The starting design was a 79-residue helical minibinder that lay with its first helix across the target, a putative amidase domain-containing protein from Eubacteriales (possibly just one domain of it). All structures and binding outcomes here were computed, and none was measured in an experiment.

Target sequence: MGRSQFVIYIYLINNDYIGPQGKLASTSERQYLMLTGDPIFIDFDFDGKINHSTVITSYQAGYSAGTKVAAHTTNAFNKPISAYGGSHKYVRLIGYMK

Starting binder: MKEYSYEEALDLIELLAIMFAMRNGASDKEADEFRKRVSAFFKKKLSKEKPNYSDKDLEKLQKEMRKEFKEFIKELKNQ

Backbone model:
């Protein structure tokens, strides 16, 4: 169900080859250094395993509470990340060049 | 080294399509339209009979997705 989302998270964090590369954002990085197109992964079950993914569609540095996302499988556009439960892992794309 | 199932490869390329489109100026609605295009395109090309997809396979899928994005944008501009 959500197993492929965990695989995608692991791919991004460990990719040291060609393609998108991500780093898990620190607390200050999620508040100040995200960009649209960066993913936020969600663990709804609090078991340490990602089972949902979203992509940032709206972000303001210093006002991360207003961050909005789109889910890849729904018509949810610009939905507040705060409306999602679970634990959240923000990933900064750092090597999306190609 | 790391290998991916058909479902994992398809889900990965669909999420990457949204991410790529958003980073290249697409609206969220346009990014979702592109995701659907990528999904349909790769459902035809990916084989469930292939037991695993490698990192190199994923690199190839990403290159093809980027080419599809260029065509997608050209089509939007010509509407």
């Amino acid at each position: 169900m959500g197993r492929s989302q965990f695989v995608i998270y692991i791919y991004l964090i460990n990719n040291d080859y060609i393609g998108p590369q991500g780093k898990l954002a620190s607390t200050s990085e999620r508040q100040y250094l995200m960009l649209t197109g960066d993913p936020i992964f969600i663990d709804f079950d609090f078991d340490g395993k990602i089972n949902h993914s979203t992509v940032i569609t709206s972000y303001q540095a210093g006002y991360s509470a207003g961050t909005k996302v789109a889910a890849h499988t729904t018509n949810a556009f610009n939905k507040p990340i705060s409306a999602y439960g679970g634990s959240h892992k923000y990933v900064r794309l750092i090597g999306y060049m190609k | 080294m790391k290998e991916y199932s058909y479902e994992e490869a398809l889900d990965l390329i669909e999420l990457l399509a949204i991410m790529f489109a958003m980073r290249n100026g697409a609206s969220d609605k346009e990014a979702d339209e592109f995701r659907k295009r990528v999904s349909a395109f790769f459902k035809k090309k990916l084989s469930k009979e292939k037991p695993n997809y490698s990192d190199k396979d994923l690199e190839k899928l990403q290159k093809e997705m980027r080419k599809e994005f260029k065509e997608f944008i050209k089509e939007l501009k010509n509407q």

Binder L12, L15, L16, I18, M19 and M22, all on helix 1, covered a largely hydrophobic target surface that included I8, Y11, P20, P39, F41 and V55. Binder E8 and R23 flanked them with salt bridges. Helix 2 reached target H72 and F77, and helix 3 reached target Y11 and K98. Each mutant was compared with the parent, meaning the best design up to that point.

## Mutant 1: E8H, L16Q, Q62K

Binder E8 formed a salt bridge with target R3 and rested against S4 and V7. Binder L16 sat on target P20, and binder Q62 hydrogen-bonded to target Y11. Our model suggested that these edits greatly hindered recognition of the target, and they were dropped.

No reliable pose emerged. Losing a charge pair or making a hydrophobic contact polar could each be costly, but the effects could not be separated.

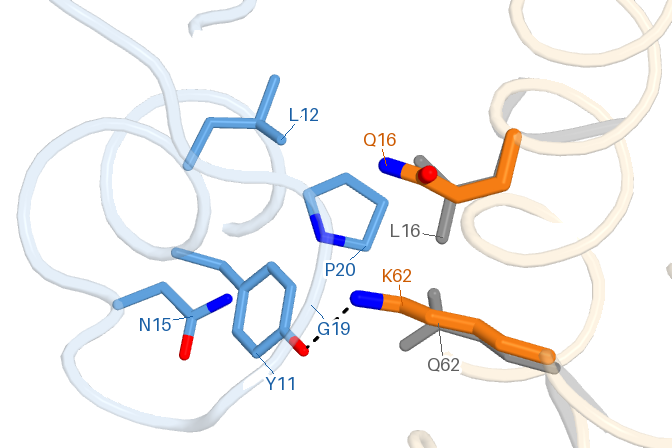
Binder Q62K and L16Q near target Y11, L12 and P20, with old side chains gray, new ones orange and target residues blue. Dashes in these pictures mark polar contacts in a single prediction; the discussion ignores those that don't recur across predictions.

## Mutant 2: M19L

Binder M19, on helix 1, nestled among target L12, P39, V55 and L93. The M19L change seemed to hurt predicted binding, so methionine stayed.

The mutant could not be placed with confidence. Leucine is also hydrophobic, but it is shorter and branched, so this site probably suited methionine's reach and flexibility.

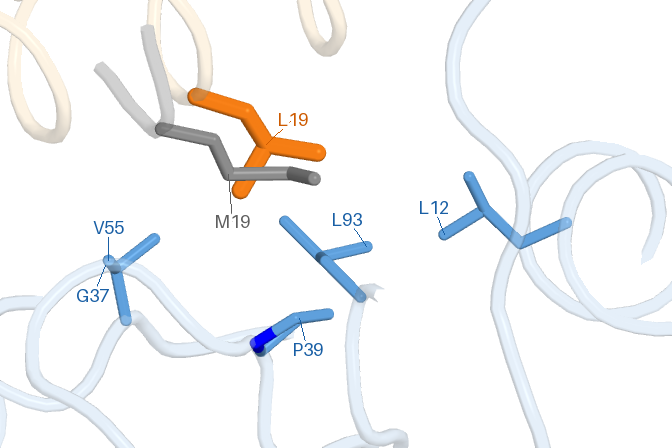
Binder M19L among target L12, P39, V55 and L93.

## Mutant 3: L15A, D32L, R66D

Binder L15 contacted target I8, F41 and S53, while binder D32 lay against target F77 and binder R66 against target K98. The predicted result was a decrease in binding, and the parent stood.

The pose was uncertain. Alanine may have left a gap over the hydrophobic surface, though the other two edits could have contributed.

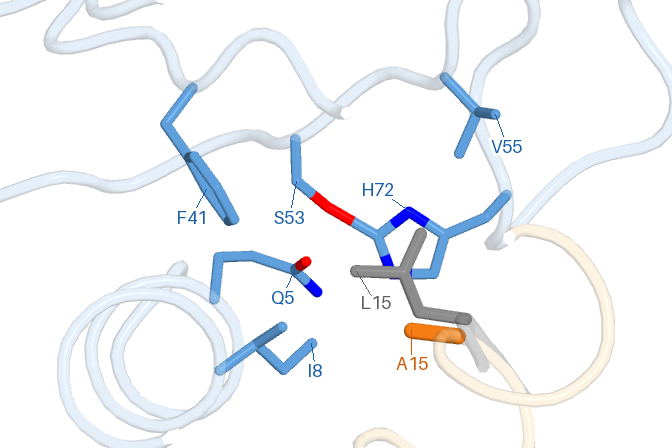
Binder L15A near target I8, F41 and S53.

## Mutant 4: L16W

Binder L16 rested on P20, in a target loop. Here L16W lowered predicted binding and was discarded.

There was no dependable pose to inspect. Aromatic rings often stack well on proline, but tryptophan may have been too bulky for this spot.

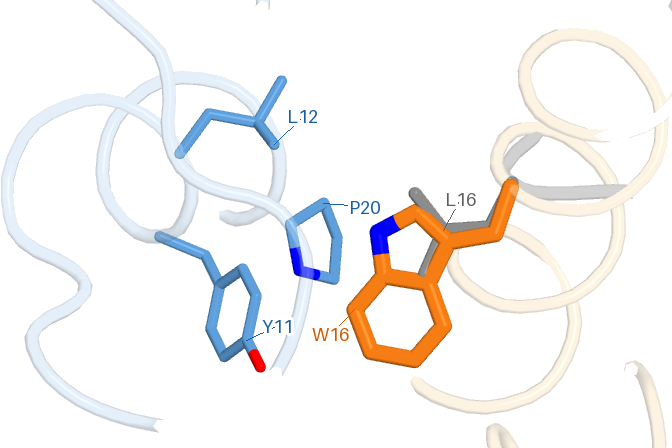
Binder L16W near target Y11, L12 and P20.

## Mutant 5: R23E, D28E, L58V

Binder R23 formed a salt bridge with target D38, hydrogen-bonded to the T36 backbone and lay against L35 and L93. Binder D28 touched target T57 and F77, and binder L58 only grazed target Y11. The thing to know about this trio is that it greatly weakened the modelled interaction, so it was dropped.

No convincing complex formed in the model. The charge reversal facing target D38 was the obvious suspect, although this mutant alone could not establish that.

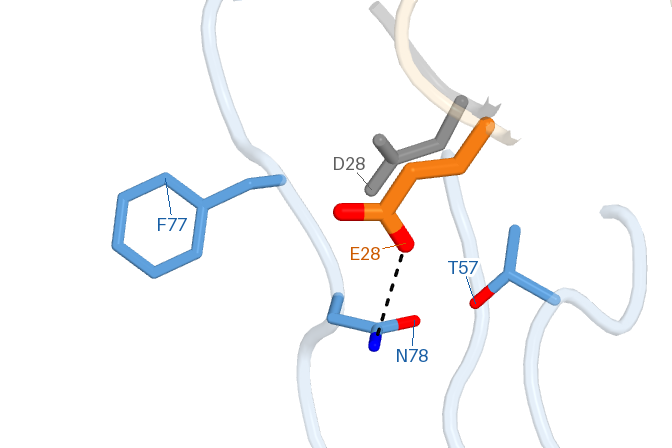
Binder D28E near target T57, F77 and N78.

## Mutant 6: E59D

Binder E59, on helix 3, brushed target Y17 and I18. It would seem that E59D left predicted affinity about where it was, and the parent was kept.

The aspartate settled against target Y17. Shortening a peripheral side chain while keeping its charge apparently mattered little.

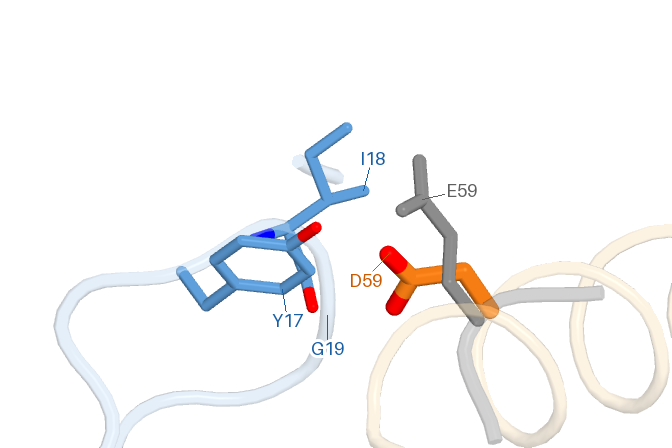
Binder E59D beside target Y17, I18 and G19.

## Mutant 7: L12I, D32E, R66K

Binder L12 lay against target I8 and Y11, binder D32 against target F77, and binder R66 against target K98. Our model suggested that these edits had little effect on recognition, and none was carried forward.

Binder I12 kept target I8 but lost Y11, binder E32 stayed on target F77, and binder K66 only skimmed target K98. Binder L15 also lost target S53. Each edit preserved its residue's chemical character, which probably made these losses tolerable.

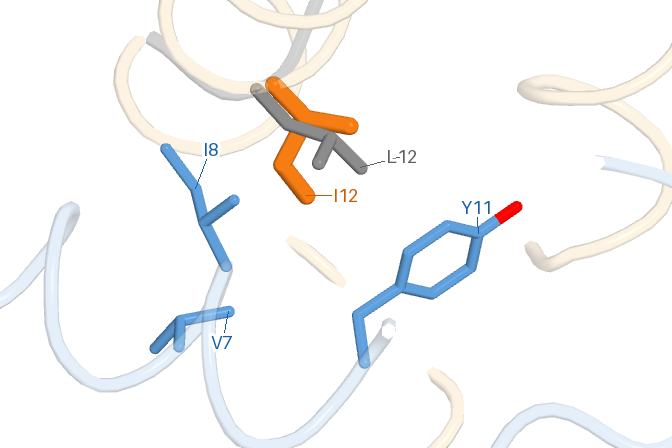
Binder L12I near target V7, I8 and Y11.

## Mutant 8: I18Y, M19Q, K29F

Binder I18 touched target V55 and H72, and binder M19 sat among target L12, P39, V55 and L93. Binder K29, on helix 2, had no lasting target contact. The combined change seemed to hurt predicted binding badly and was discarded.

The model found no trustworthy pose. Glutamine may have put a polar amide into a greasy pocket, and tyrosine may have crowded it, but neither was tested alone.

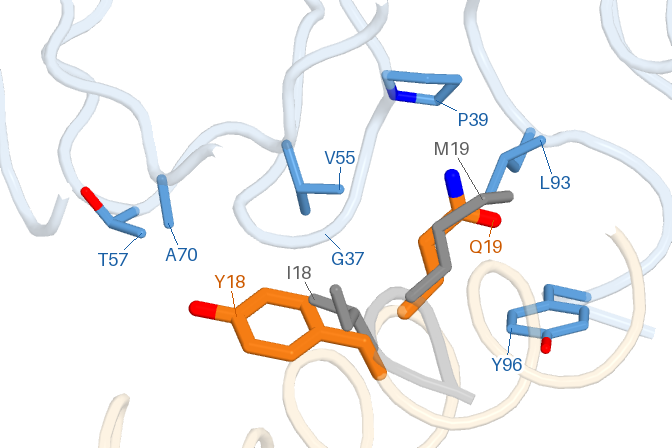
Binder M19Q and I18Y near target P39, V55, A70 and L93.

## Mutant 9: E8R, E59A, Q62R

Binder E8 paired with target R3, binder E59 lightly touched target Y17 and I18, and binder Q62 hydrogen-bonded to target Y11. The prediction was a large decrease in binding, so the parent stayed.

The binder's placement was unresolved. An arginine at position 8 could repel target R3. However, both this mutant and mutant 1 changed binder E8 and Q62 together, so neither position could be singled out.

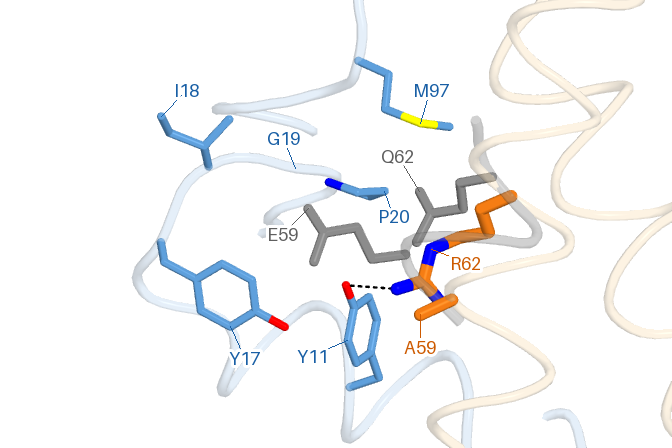
Binder Q62R and E59A near target Y11, Y17 and I18.

## Mutant 10: D11P, L15I, R66Q

Binder D11 hydrogen-bonded to target S4, binder L15 contacted target I8, F41 and S53, and binder R66 leaned on target K98. Here the edits sharply lowered predicted binding and were dropped.

No pose could be trusted. Proline would remove the side-chain hydrogen bond and could kink helix 1, making it a plausible but unproven cause.

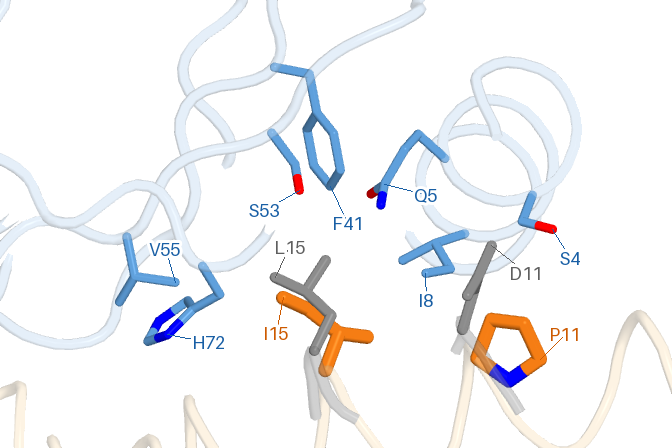
Binder L15I and D11P near target S4, I8, F41 and S53.

## Mutant 11: M22Y

Binder M22, late in helix 1, lay over target G37 and T57. The thing to know about M22Y is that it greatly strengthened the predicted interaction, and this mutant became the parent.

The tyrosine fitted against target V55, T57, A70 and H72 and hydrogen-bonded to H72, while its backbone hydrogen-bonded to target T36. Binder E59 gained packing and a hydrogen bond with target Y17, whereas binder M19 lost target L12 and binder D28 lost target T57. A broad ring with a polar tip probably suited this partly polar site better than methionine did.

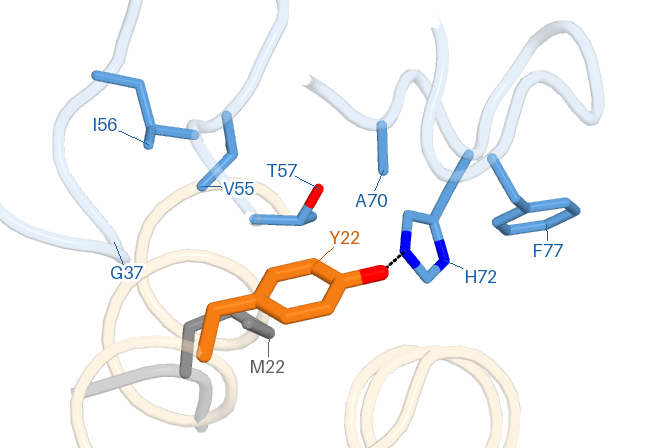
Binder M22Y among target V55, T57, A70 and H72.

## Mutant 12: L12K, R35I, K63R

Binder L12 contacted target I8 and Y11. Binder R35, on helix 2, now only grazed target H72, and binder K63, on helix 3, made no consistent contact. It would seem that these edits left predicted affinity far lower, so the M22Y parent stood.

The complex was not confidently modelled. A charge against target I8 and Y11 was the likeliest problem, given that isoleucine had been tolerated there, but this remained an inference.

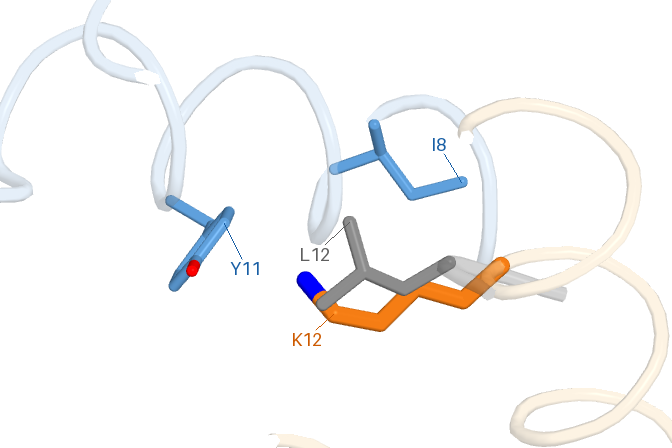
Binder L12K beside target I8 and Y11.

## Mutant 13: R23E

In this parent, binder R23 touched target L35, hydrogen-bonded to the T36 backbone and paired with D38. Our model suggested that R23E greatly hindered recognition, and arginine was retained.

Again no reliable pose appeared. Glutamate would lose the salt bridge and probably repel target D38. As a lone edit, it supported the suspicion raised by mutant 5.

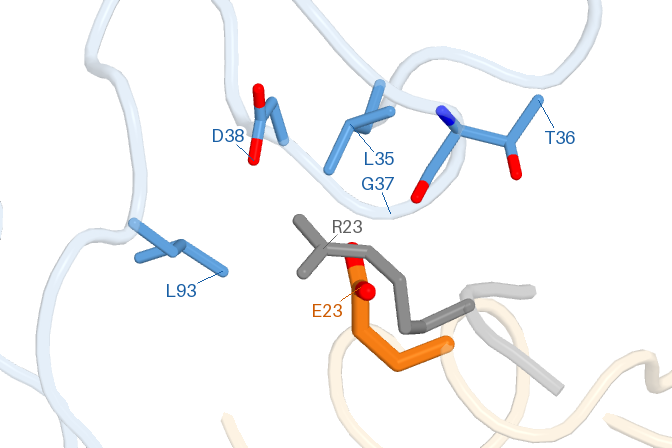
Binder R23E near target L35, T36 and D38, with the mutant laid onto the parent's pose.

## Mutant 14: Y4A

Binder Y4, in the loop before helix 1, lay against target V7 and Y11. The Y4A change seemed to hurt predicted binding severely and was discarded.

The binder adopted a different pose, with its A4 against target T73. The ring may have anchored this end of the binder on the target helix, or supported the binder's own fold.

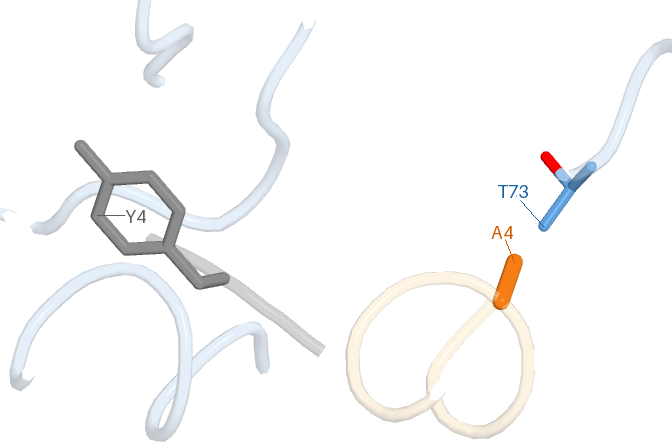
Binder Y4A near target T73, with the parent laid onto the new pose.

## Mutant 15: D28H

Binder D28, on helix 2, touched target F77. Predicted binding showed essentially no change with D28H, so the parent was kept.

Histidine also rested on target F77. Binder Y22 gained contact with that ring, while binder E59 lost its hydrogen bond to target Y17. Position 28 apparently did not need a negative charge.

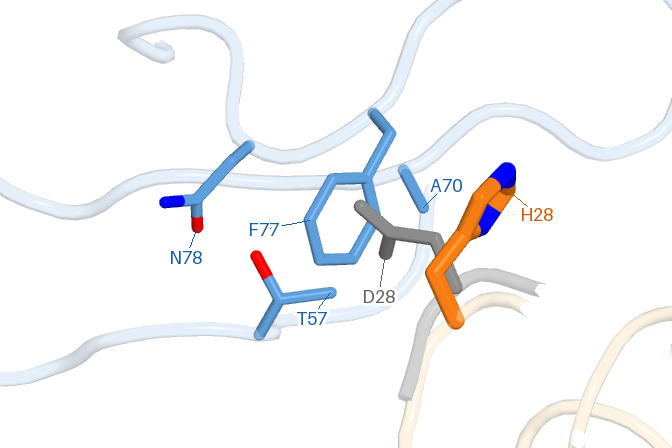
Binder D28H near target T57, F77 and N78.

## Mutant 16: L12M, L15F, L16I

In the parent, binder L12 touched target I8 and Y11, binder L15 touched target F41, and binder L16 touched target P20. Here the edits raised predicted binding, and all three were carried forward.

Binder M12 and I16 kept those contacts, while binder F15 spread across target I8, P39, F41, S53, T54 and V55. Binder M19 picked up target L12 and P20 but lost G37, and binder E8 lost target S4. Fuller coverage by phenylalanine was an attractive explanation, although no mutant isolated it.

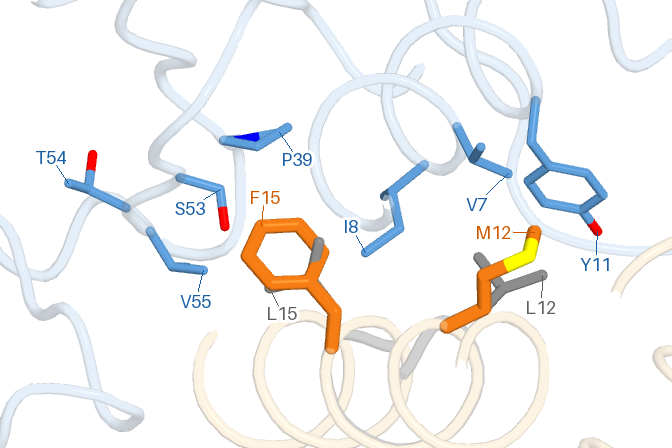
Binder L15F and L12M near target I8, Y11, P39, S53 and V55.

## The resulting design

The best design was mutant 16, carrying L12M, L15F, L16I and M22Y. Its interface was confidently modelled, and its predicted binding was far better than the starting design's.

Final binder: MKEYSYEEALDMIEFIAIMFAYRNGASDKEADEFRKRVSAFFKKKLSKEKPNYSDKDLEKLQKEMRKEFKEFIKELKNQ

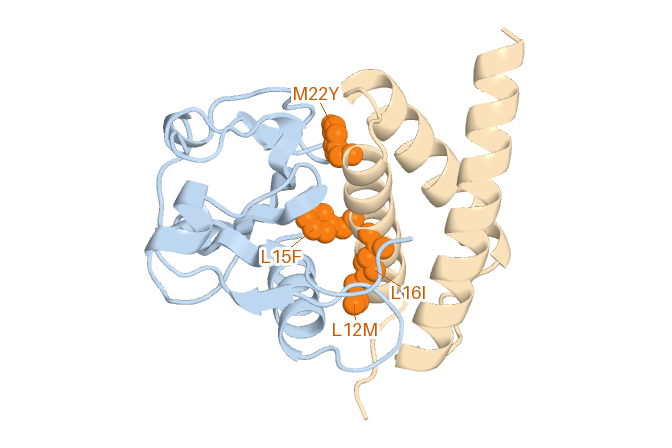
The whole final complex, with the target pale blue, the binder pale orange and side chains that differ from the start shown as orange spheres.

## What this target wants

The predictions favored a hydrophobic face on binder helix 1, with shape mattering at each site. Single edits supported tyrosine at 22 against target V55, T57, A70 and H72, methionine at 19 beside target P39 and L93, and arginine at 23 opposite target D38. They also favored keeping binder Y4 against target V7.

As a group, the predictions favored methionine at 12 on target I8 and Y11, phenylalanine at 15 over target F41 and V55, and isoleucine at 16 on target P20. The final model also retained binder I18 on target V55 and H72, and hydrogen bonds from binder D11 and Q62 to target S4 and Y11. Peripheral positions 28 and 59 tolerated histidine and aspartate, respectively, without predicted gain.

The clearest things to avoid were alanine at binder position 4, tryptophan at 16, leucine at 19 and glutamate at 23. On weaker evidence from combined edits, the predictions also disfavored polar or charged residues at 12, 16 and 19, alanine or isoleucine at 15, proline at 11, and replacing binder E8 and Q62 together.